Changing a minibinder against a putative restriction endonuclease domain

An aspartate stands out in this site: a negative charge just ahead of three consecutive isoleucines on one strand. The target is a putative restriction endonuclease domain-containing protein from Lachnospiraceae.

Target: MFMENIDYKYAKDSDDYLEPDIIICCDRNKIRGNSYYGTPKFVAETLSPSTAKRDRGVKKDIYEASGVEEYGIVSPMERAVEIYYLKYGRYEIEESYILDDDETSEHYNLKQEITLWAFPVTMTLEDIFVF

Starting binder, 69 residues: MSKKEKVFLKLFLIFFKAALKKNKLEGIYISDNSIRIISKDGITIIFPGVEGIKDELEKKIKLYKKIYN

The predicted pose of the binder on its target:
């Protein structure tokens, strides 16, 4: 089996592209060469300290402008998940989840469920952040 | 593995198990730098930058395919 990297090409008339950590797409016909030329249904970025500003800033703006309907930001350091949904051309945060460090907190909930619109999957904070 | 890599592995397994359980896996394609999961409902899930943890991902793929076959 042979497959090169597949990049998201966010500008149709340029060589600009991004390489998200996770892409969900529904149109395989738009995978050409090493690029996806359609608009992904979902994109997710897993943060590192060196990338967090861009993932919450310019990358988010690019995905918003491109029409990506659902954008997930997963922060291992904060143990947090943020999910933005595209509404009327703008991202609005729909869901924000943090696995509290304080196990005695009434807000400590390992079983807090997170469900995506783009793909029928349900996950918990424990599934993501407990090793 | 770093914290980022550990969380990424968790996310990969969540999507892979979901594809195995709910949306019959159509195919999985592994390259040097990426993994593509194709489900029967026409959805494709792409992980474009897996080079640093590819061996760990392949081990998990083999394990869970045996469990769910």
């Amino acid at each position: 089996m042979f497959m090169e990297n597949i990049d998201y090409k966010y500008a149709k008339d340029s060589d600009d592209y991004l390489e998200p950590d996770i892409i969900i797409c529904c149109d395989r016909n738009k995978i050409r060469g090493n690029s996806y030329y359609g608009t992904p249904k979902f994109v997710a970025e897993t943060l590192s300290p060196s990338t967090a500003k861009r993932d919450r800033g310019v990358k988010k703006d690019i995905y918003e402008a491109s029409g990506v309907e659902e954008y997930g930001i997963v922060s291992p350091m904060e143990r947090a998940v943020e999910i933005y949904y595209l509404k009327y051309g703008r991202y609005e945060i729909e869901e924000s989840y943090i696995l509290d460090d304080d196990e005695t907190s009434e807000h400590y909930n390992l079983k807090q469920e997170i469900t995506l619109w783009a793909f029928p999957v349900t996950m918990t904070l424990e599934d993501i952040f407990v090793f | 593995m770093s914290k980022k890599e550990k969380v990424f592995l968790k996310l990969f397994l969540i999507f892979f198990k979901a594809a195995l359980k709910k949306n019959k896996l159509e195919g999985i394609y592994i390259s040097d730098n990426s993994i593509r999961i194709i489900s029967k409902d026409g959805i494709t899930i792409i992980f474009p930058g897996v080079e640093g943890i590819k061996d760990e991902l392949e081990k998990k793929i083999k394990l869970y395919k045996k469990i769910y076959n």

None of these binders has been made or assayed, and all structures and outcomes are computed.

The binder's first helix lies across target I22, V74, F119, I128 and F131, while its third strand pairs with the target strand running from D21 to C25. Each step modifies the reference, the best design so far. Changes always refer to the binder.

Step 1. With A19->V and S39->T, computed binding goes up. On the helix, alanine only grazes target F119, whereas the larger valine packs against the ring, and binder K22 gains a hydrogen bond to the backbone of target P120. Strand position 39 has no lasting contact either way. Valine is the likelier contributor, though it is not tested alone. Both changes enter the reference.

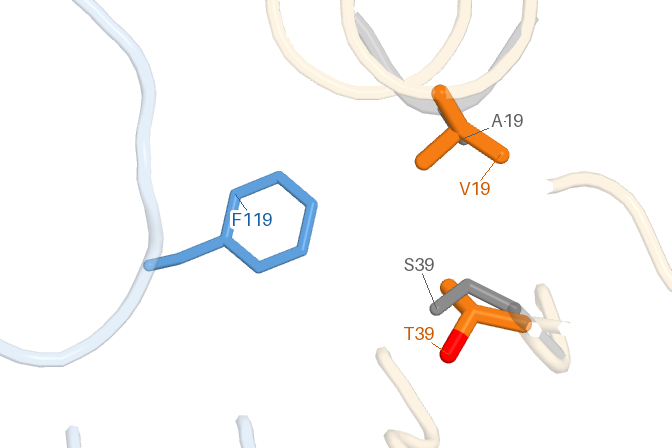
A19->V and S39->T with target F119, showing old side chains in gray, new ones in orange and target residues in blue. Each close-up shows one of several predicted models, with close polar atoms joined by dashes; some don't hold up in repeat predictions, and the text doesn't count them.

Step 2. L11->K, V19->Q and D32->E together are predicted to be very harmful. Helix residue L11 packs on target I22, V74 and I128; lysine keeps I22 but trades the others for a salt bridge with target D21. Binder Q19 still meets target F119, and loop residue E32 brushes target E4. A charge in that hydrophobic patch is the probable cost. The reference stands.

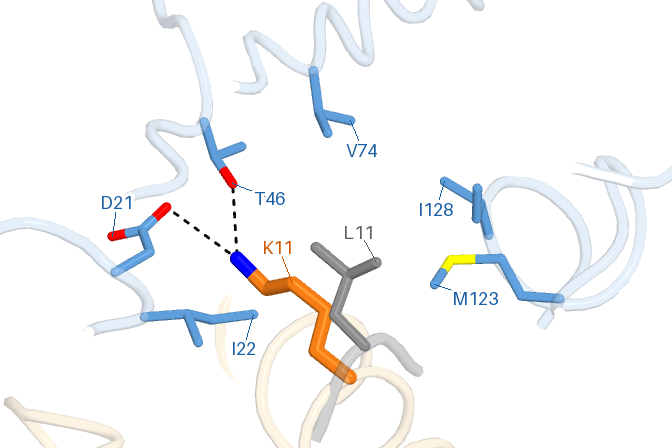
L11->K with target D21, I22, V74 and I128.

Step 3. The modelled interaction gets much weaker with I45->P and F47->R, both in the pairing strand, and they are dropped. The binder shifts: position 45 leaves target I24 and F119 for I6, and position 47 leaves target I22 for N5 and a salt bridge with D21. Proline suits strands poorly and arginine replaces a hydrophobic contact, so either could be responsible.

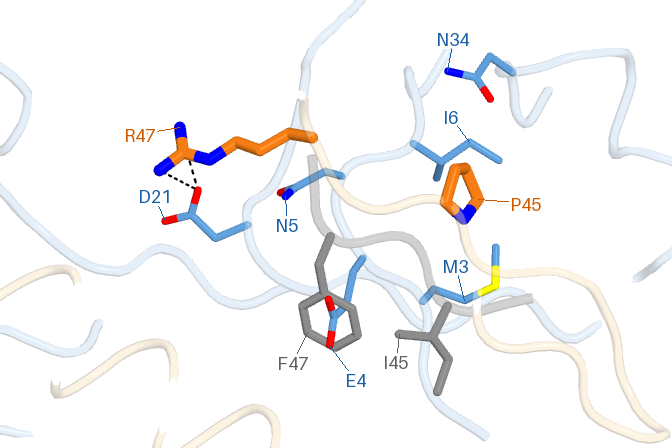
I45->P and F47->R, with the old binder laid onto the new pose, near target N5, I6 and D21.

Step 4. K3->Y and A18->P leave computed binding about level, so the reference stays. Near the helix start, tyrosine packs on target P76 and F131 as lysine does, adding a hydrogen bond to the backbone of target F129. Further along, proline loosens the contact with target V121. A gain and a loss may cancel, or both may be minor.

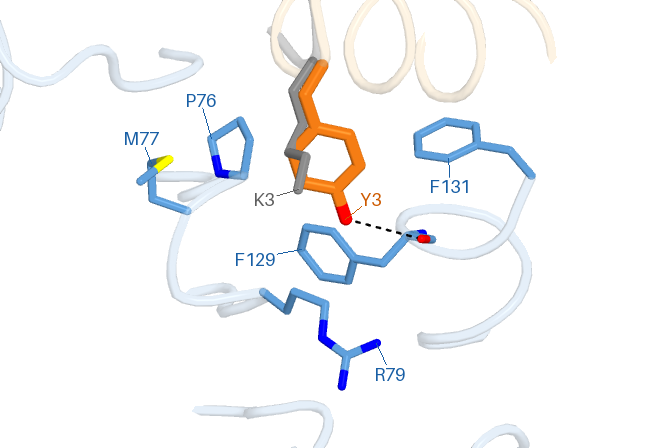
K3->Y with target P76, F129 and F131.

Step 5. K3->L with K22->V is predicted to be harmless, but is not adopted. Leucine keeps the packing on target P76 and F131, suggesting that position 3 needs nonpolar surface more than charge. At the helix's far end, valine cannot supply lysine's hydrogen bond to the backbone of target P120, which appears dispensable.

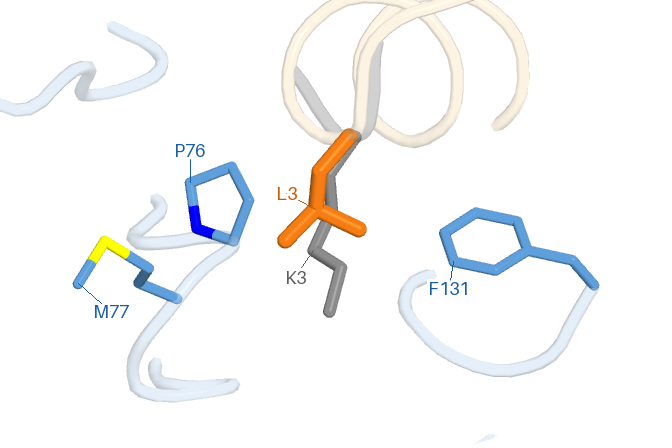
K3->L with target P76 and F131.

Step 6. Computed binding goes down with G42->I, which is discarded. This third-strand glycine skims target C25 and C26, and isoleucine adds only glancing contact with target D27 and R28. Meanwhile binder K3 loses target P76 and F131, and binder F15 loses target I24. The local contacts offer little explanation; a branched side chain may disturb how the binder sits.

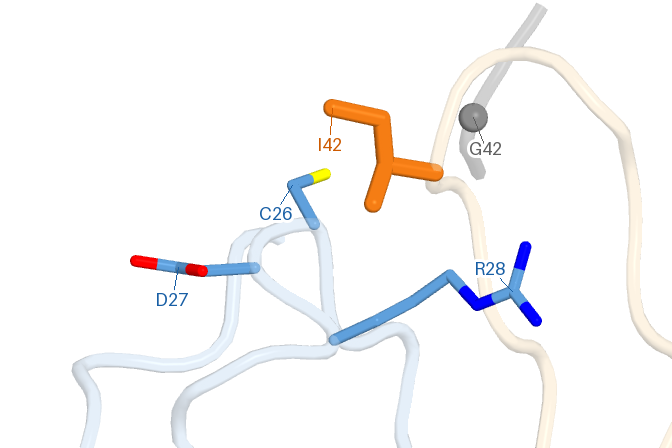
G42->I with target C26, D27 and R28.

Step 7. K4->T makes no appreciable difference to the modelled interaction. The helix lysine packs on target T46 and hydrogen-bonds to its backbone, while threonine bonds to the backbone of neighboring L47. One polar contact seems to substitute for another, and the reference keeps lysine.

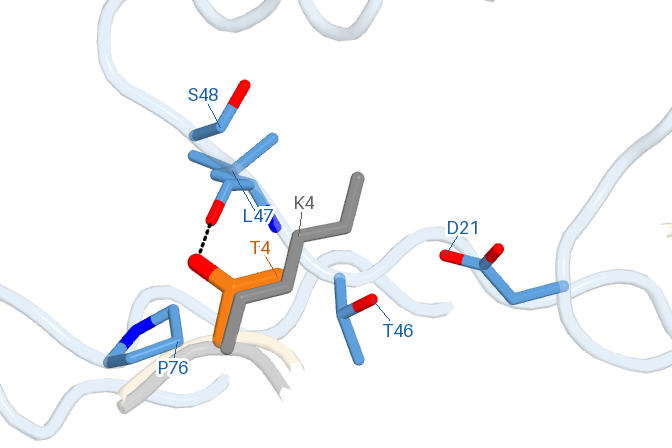
K4->T with target T46 and L47.

Step 8. P48->F is predicted to be helpful and joins the reference. At the end of the pairing strand, proline rests on target P20 and D21 but has no backbone NH to donate. Phenylalanine makes a backbone-to-backbone hydrogen bond with target D21 and packs on target I6, P20 and I23. Extended pairing and added packing could both contribute.

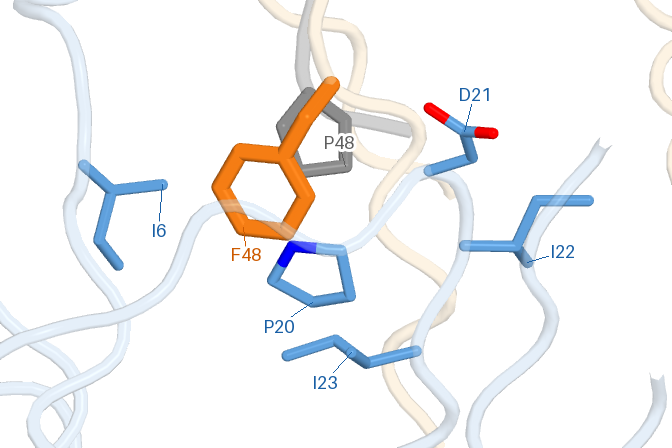
P48->F with target I6, P20, D21 and I23.

Step 9. Computed binding holds steady with F15->L, and the reference is unchanged. The helix phenylalanine reaches target I24, L116, F119 and V121, but the smaller leucine retains only F119. A large aromatic appears unnecessary here, although the contacts alone would suggest a cost.

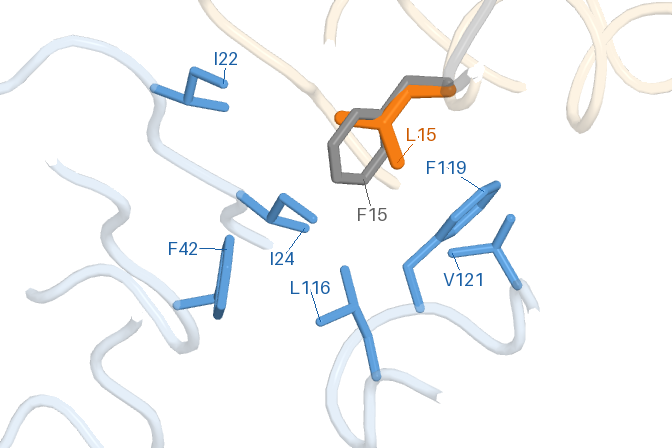
F15->L with target I24, L116, F119 and V121.

Step 10. I45->H and F48->N are predicted to be neutral together, and are set aside. Histidine preserves the strand's packing on target I24 and F119. Asparagine keeps the backbone bond to target D21, packs on target N5 and I6, and replaces ring contacts at P20 and I23 with hydrogen bonds to the I6 and P20 backbones. The pairing shared by both residues may matter more than the ring.

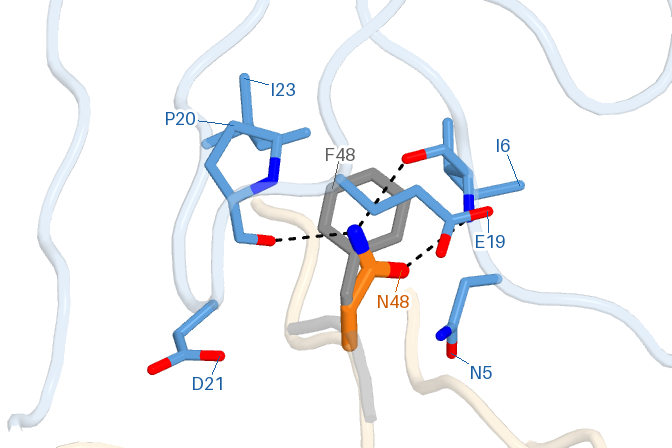
F48->N with target N5, I6, P20 and D21.

Step 11. The modelled interaction gets stronger with F15->L, A18->E and F48->N, and all three enter the reference. Binder L15 again retains only target F119. On the same helix, glutamate reaches target F119 as well as alanine's partner V121, presumably through its methylene groups. Binder N48 repeats its hydrogen bonds, and adjacent G49 gains a backbone bond to target N5. Only A18->E is new, but it is never isolated, so the credit belongs to the combination.

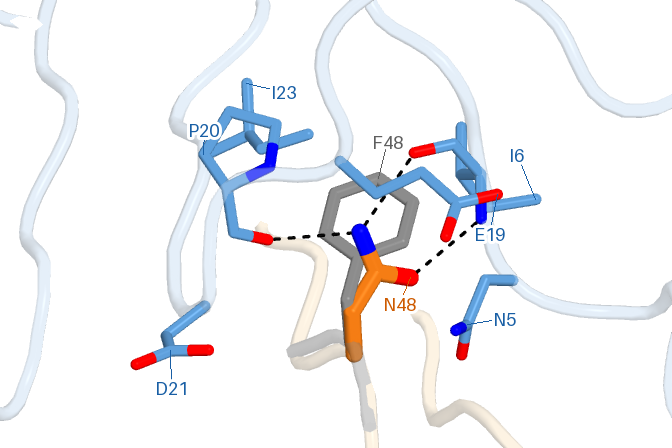
F48->N with target N5, I6, P20 and D21.

Step 12. R36->K barely moves computed binding and is not retained. From the second strand, arginine hydrogen-bonds to the backbone of target G33, while the shorter lysine finds no lasting partner. That bond apparently contributes little.

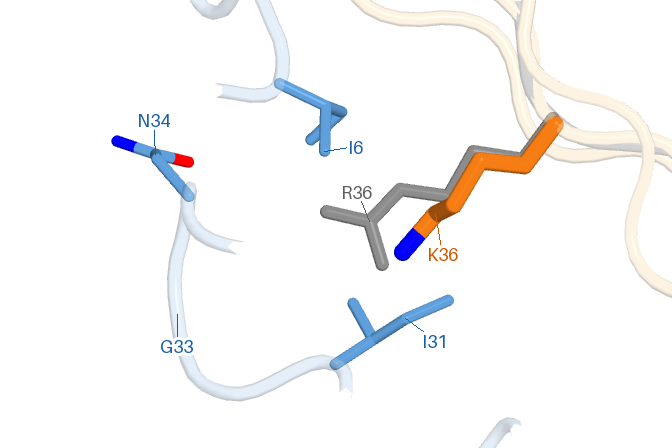
R36->K with target I31, G33 and N34.

Step 13. I46->K is predicted to be harmful, so the reference keeps isoleucine. The strand's backbone bond to target I23 survives, but packing on target I6 and I23 gives way to a salt bridge with target D7. A long, charged side chain probably suits this nonpolar spot poorly, even with an acid nearby.

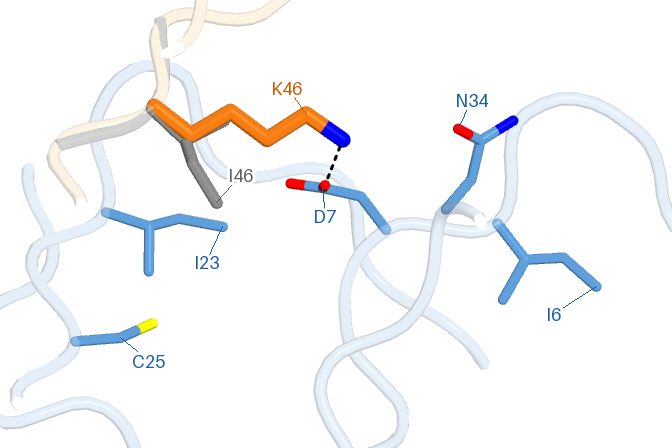
I46->K with target I6, D7 and I23.

Step 14. With T44->Y, F47->Y and G49->L, computed binding drops sharply, and none is kept. In the pairing strand, Y44 retains the backbone bond to target C25 and packing on I31, adding target R28, while Y47 still meets target I22. Loop residue 49 loses its backbone bond to target N5. Lost glycine flexibility or a poorly accommodated hydroxyl could matter, but these modest contact differences do not explain so large a fall.

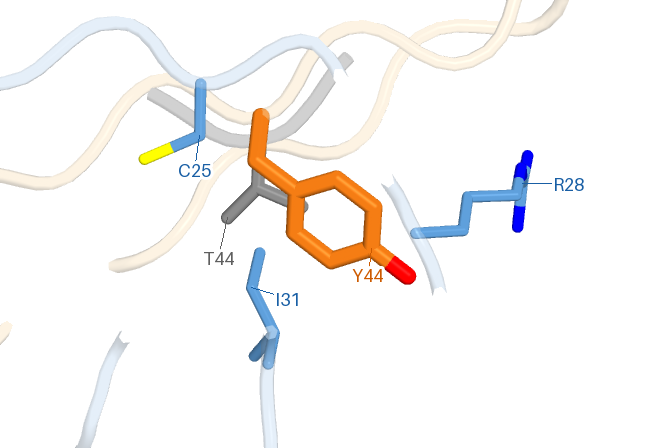
T44->Y with target C25, R28 and I31.

Step 15. V19->Q, S34->V and R36->Q leave the modelled interaction much as it is, and the reference stays. Binder Q19 keeps valine's contact with target F119, which makes it a less likely culprit in step 2. On the second strand, V34 turns serine's light touch into packing on target N5 and I6, while Q36 gives up the bond to target G33.

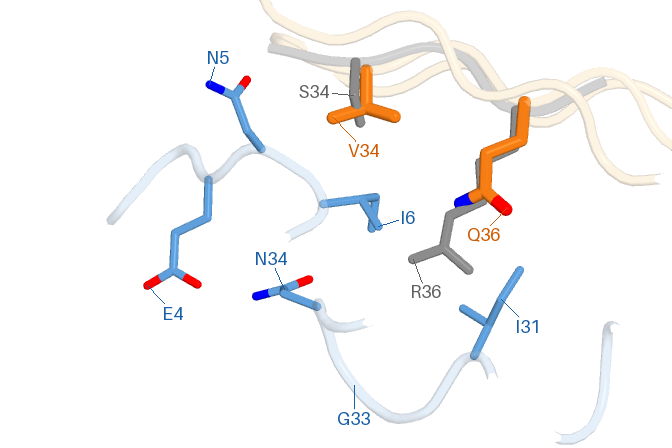
S34->V and R36->Q with target N5, I6, I31 and G33.

Step 16. V7->S, R36->M and I43->W are predicted to be harmless as a set, without displacing the reference. On the helix, serine keeps target P76 but exchanges F129 and F131 for a hydrogen bond to the I128 backbone. Binder M36 swaps its bond to target G33 for packing on M3, I6 and I31. Binder W43 packs on target I24, C25 and C26, which isoleucine only grazes, and reaches K41, A118 and F119. Strand gains may offset helix losses.

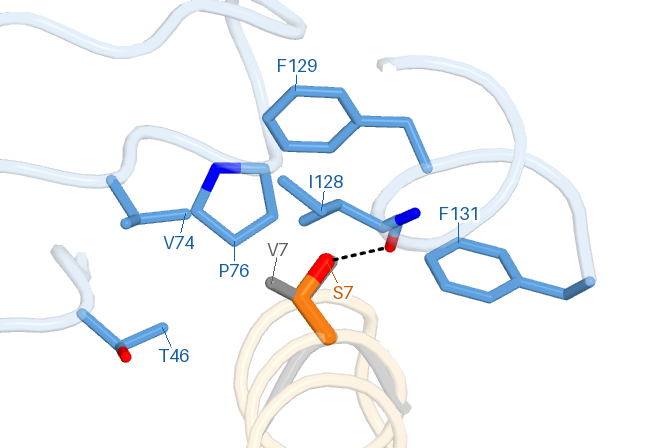
V7->S with target P76, I128, F129 and F131.

Step 17. Computed binding is essentially unchanged by L11->I and I46->A, which are not carried forward. Binder I11 keeps target I22 and V74 but loses I128. Binder A46 loses packing on target I23, yet retains the backbone bond to it and contact with target I6. Compared with the lysines of steps 2 and 13, this suggests that staying nonpolar matters more than exact shape at both positions.

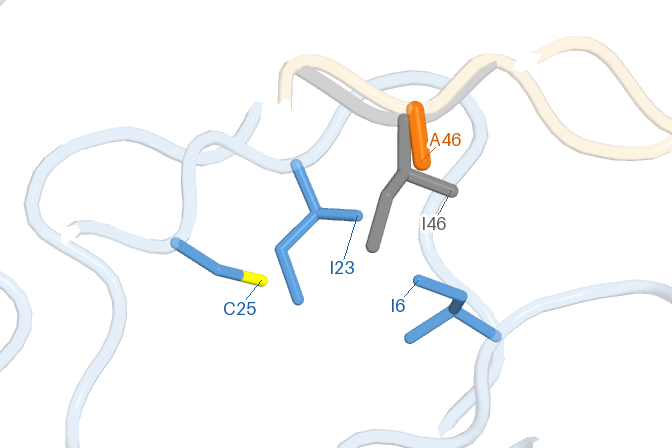
I46->A with target I6 and I23.

Step 18. The modelled interaction gets weaker with K4->Y, F8->L and S34->Q, so the reference stands. On the helix, Y4 still packs on target T46 but moves its hydrogen bond to target D21, while L8 keeps target I22 and loses phenylalanine's packing on D21. Binder Q34 gains packing on target N5 and a bond to the I6 backbone. Altered packing around the aspartate is a plausible cause, but no change is isolated.

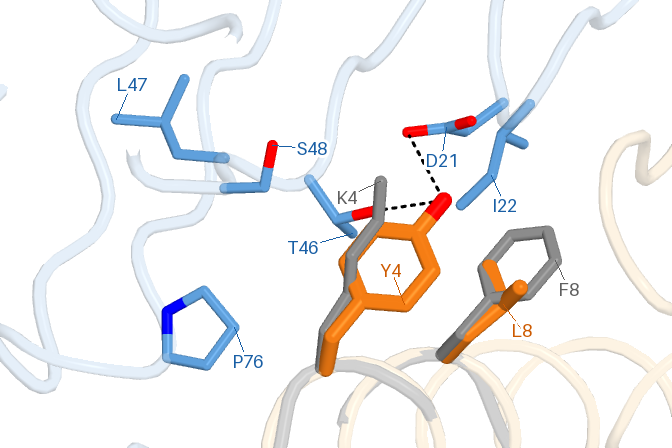
K4->Y and F8->L with target D21, I22 and T46.

Step 19. V7->I is predicted to be neutral and is not adopted. Both side chains pack on target P76, F129 and F131, though binder L11 now loses target V74. The extra carbon appears to find nothing useful to fill.

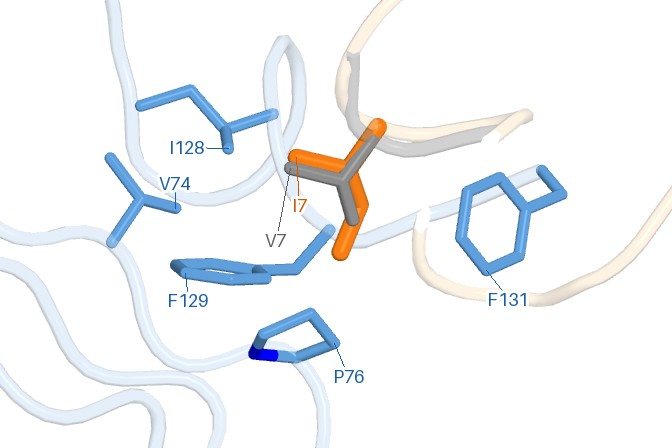
V7->I with target V74, P76, F129 and F131.

The best design is the reference from step 11, carrying F15->L, A18->E, A19->V, S39->T and P48->N. Its modelled interface is confident, and its computed binding is far above that of the start.

Final binder: MSKKEKVFLKLFLILFKEVLKKNKLEGIYISDNSIRIITKDGITIIFNGVEGIKDELEKKIKLYKKIYN

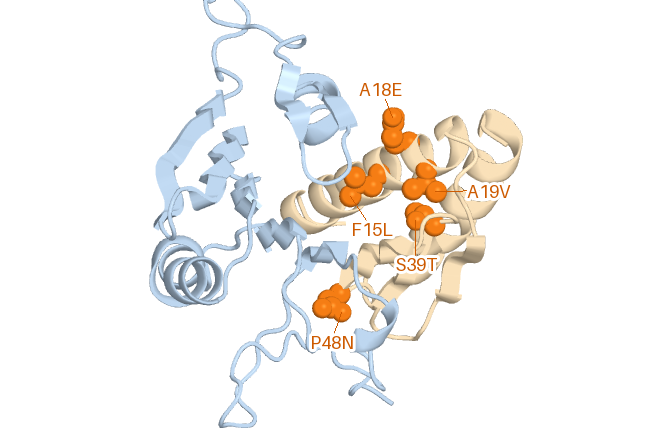
The final complex, with the target in pale blue, the binder in pale orange and side chains that differ from the start as orange spheres.

The predictions favor a binder that combines a hydrophobic helix face with strand pairing. On the helix, they favor leucine or isoleucine at 11 against target I22 and V74, with F8 kept beside target D21. Binder positions 15, 18 and 19 should offer carbon surface to target F119, as leucine, glutamate and valine do together. Positions 3, 7, 22 and 36 appear permissive.

On the strand, they favor backbone bonds from binder 44, 46 and 48 to target C25, I23 and D21. That means nonpolar residues at 46 and 47, and asparagine or phenylalanine in place of proline at 48. Glycines 42 and 49 are safest kept, though only the first is changed alone. The predictions argue against proline in the pairing strand and against trading hydrophobic packing for charge: each design that makes such a trade for a salt bridge to target D21 or D7 has weaker computed binding.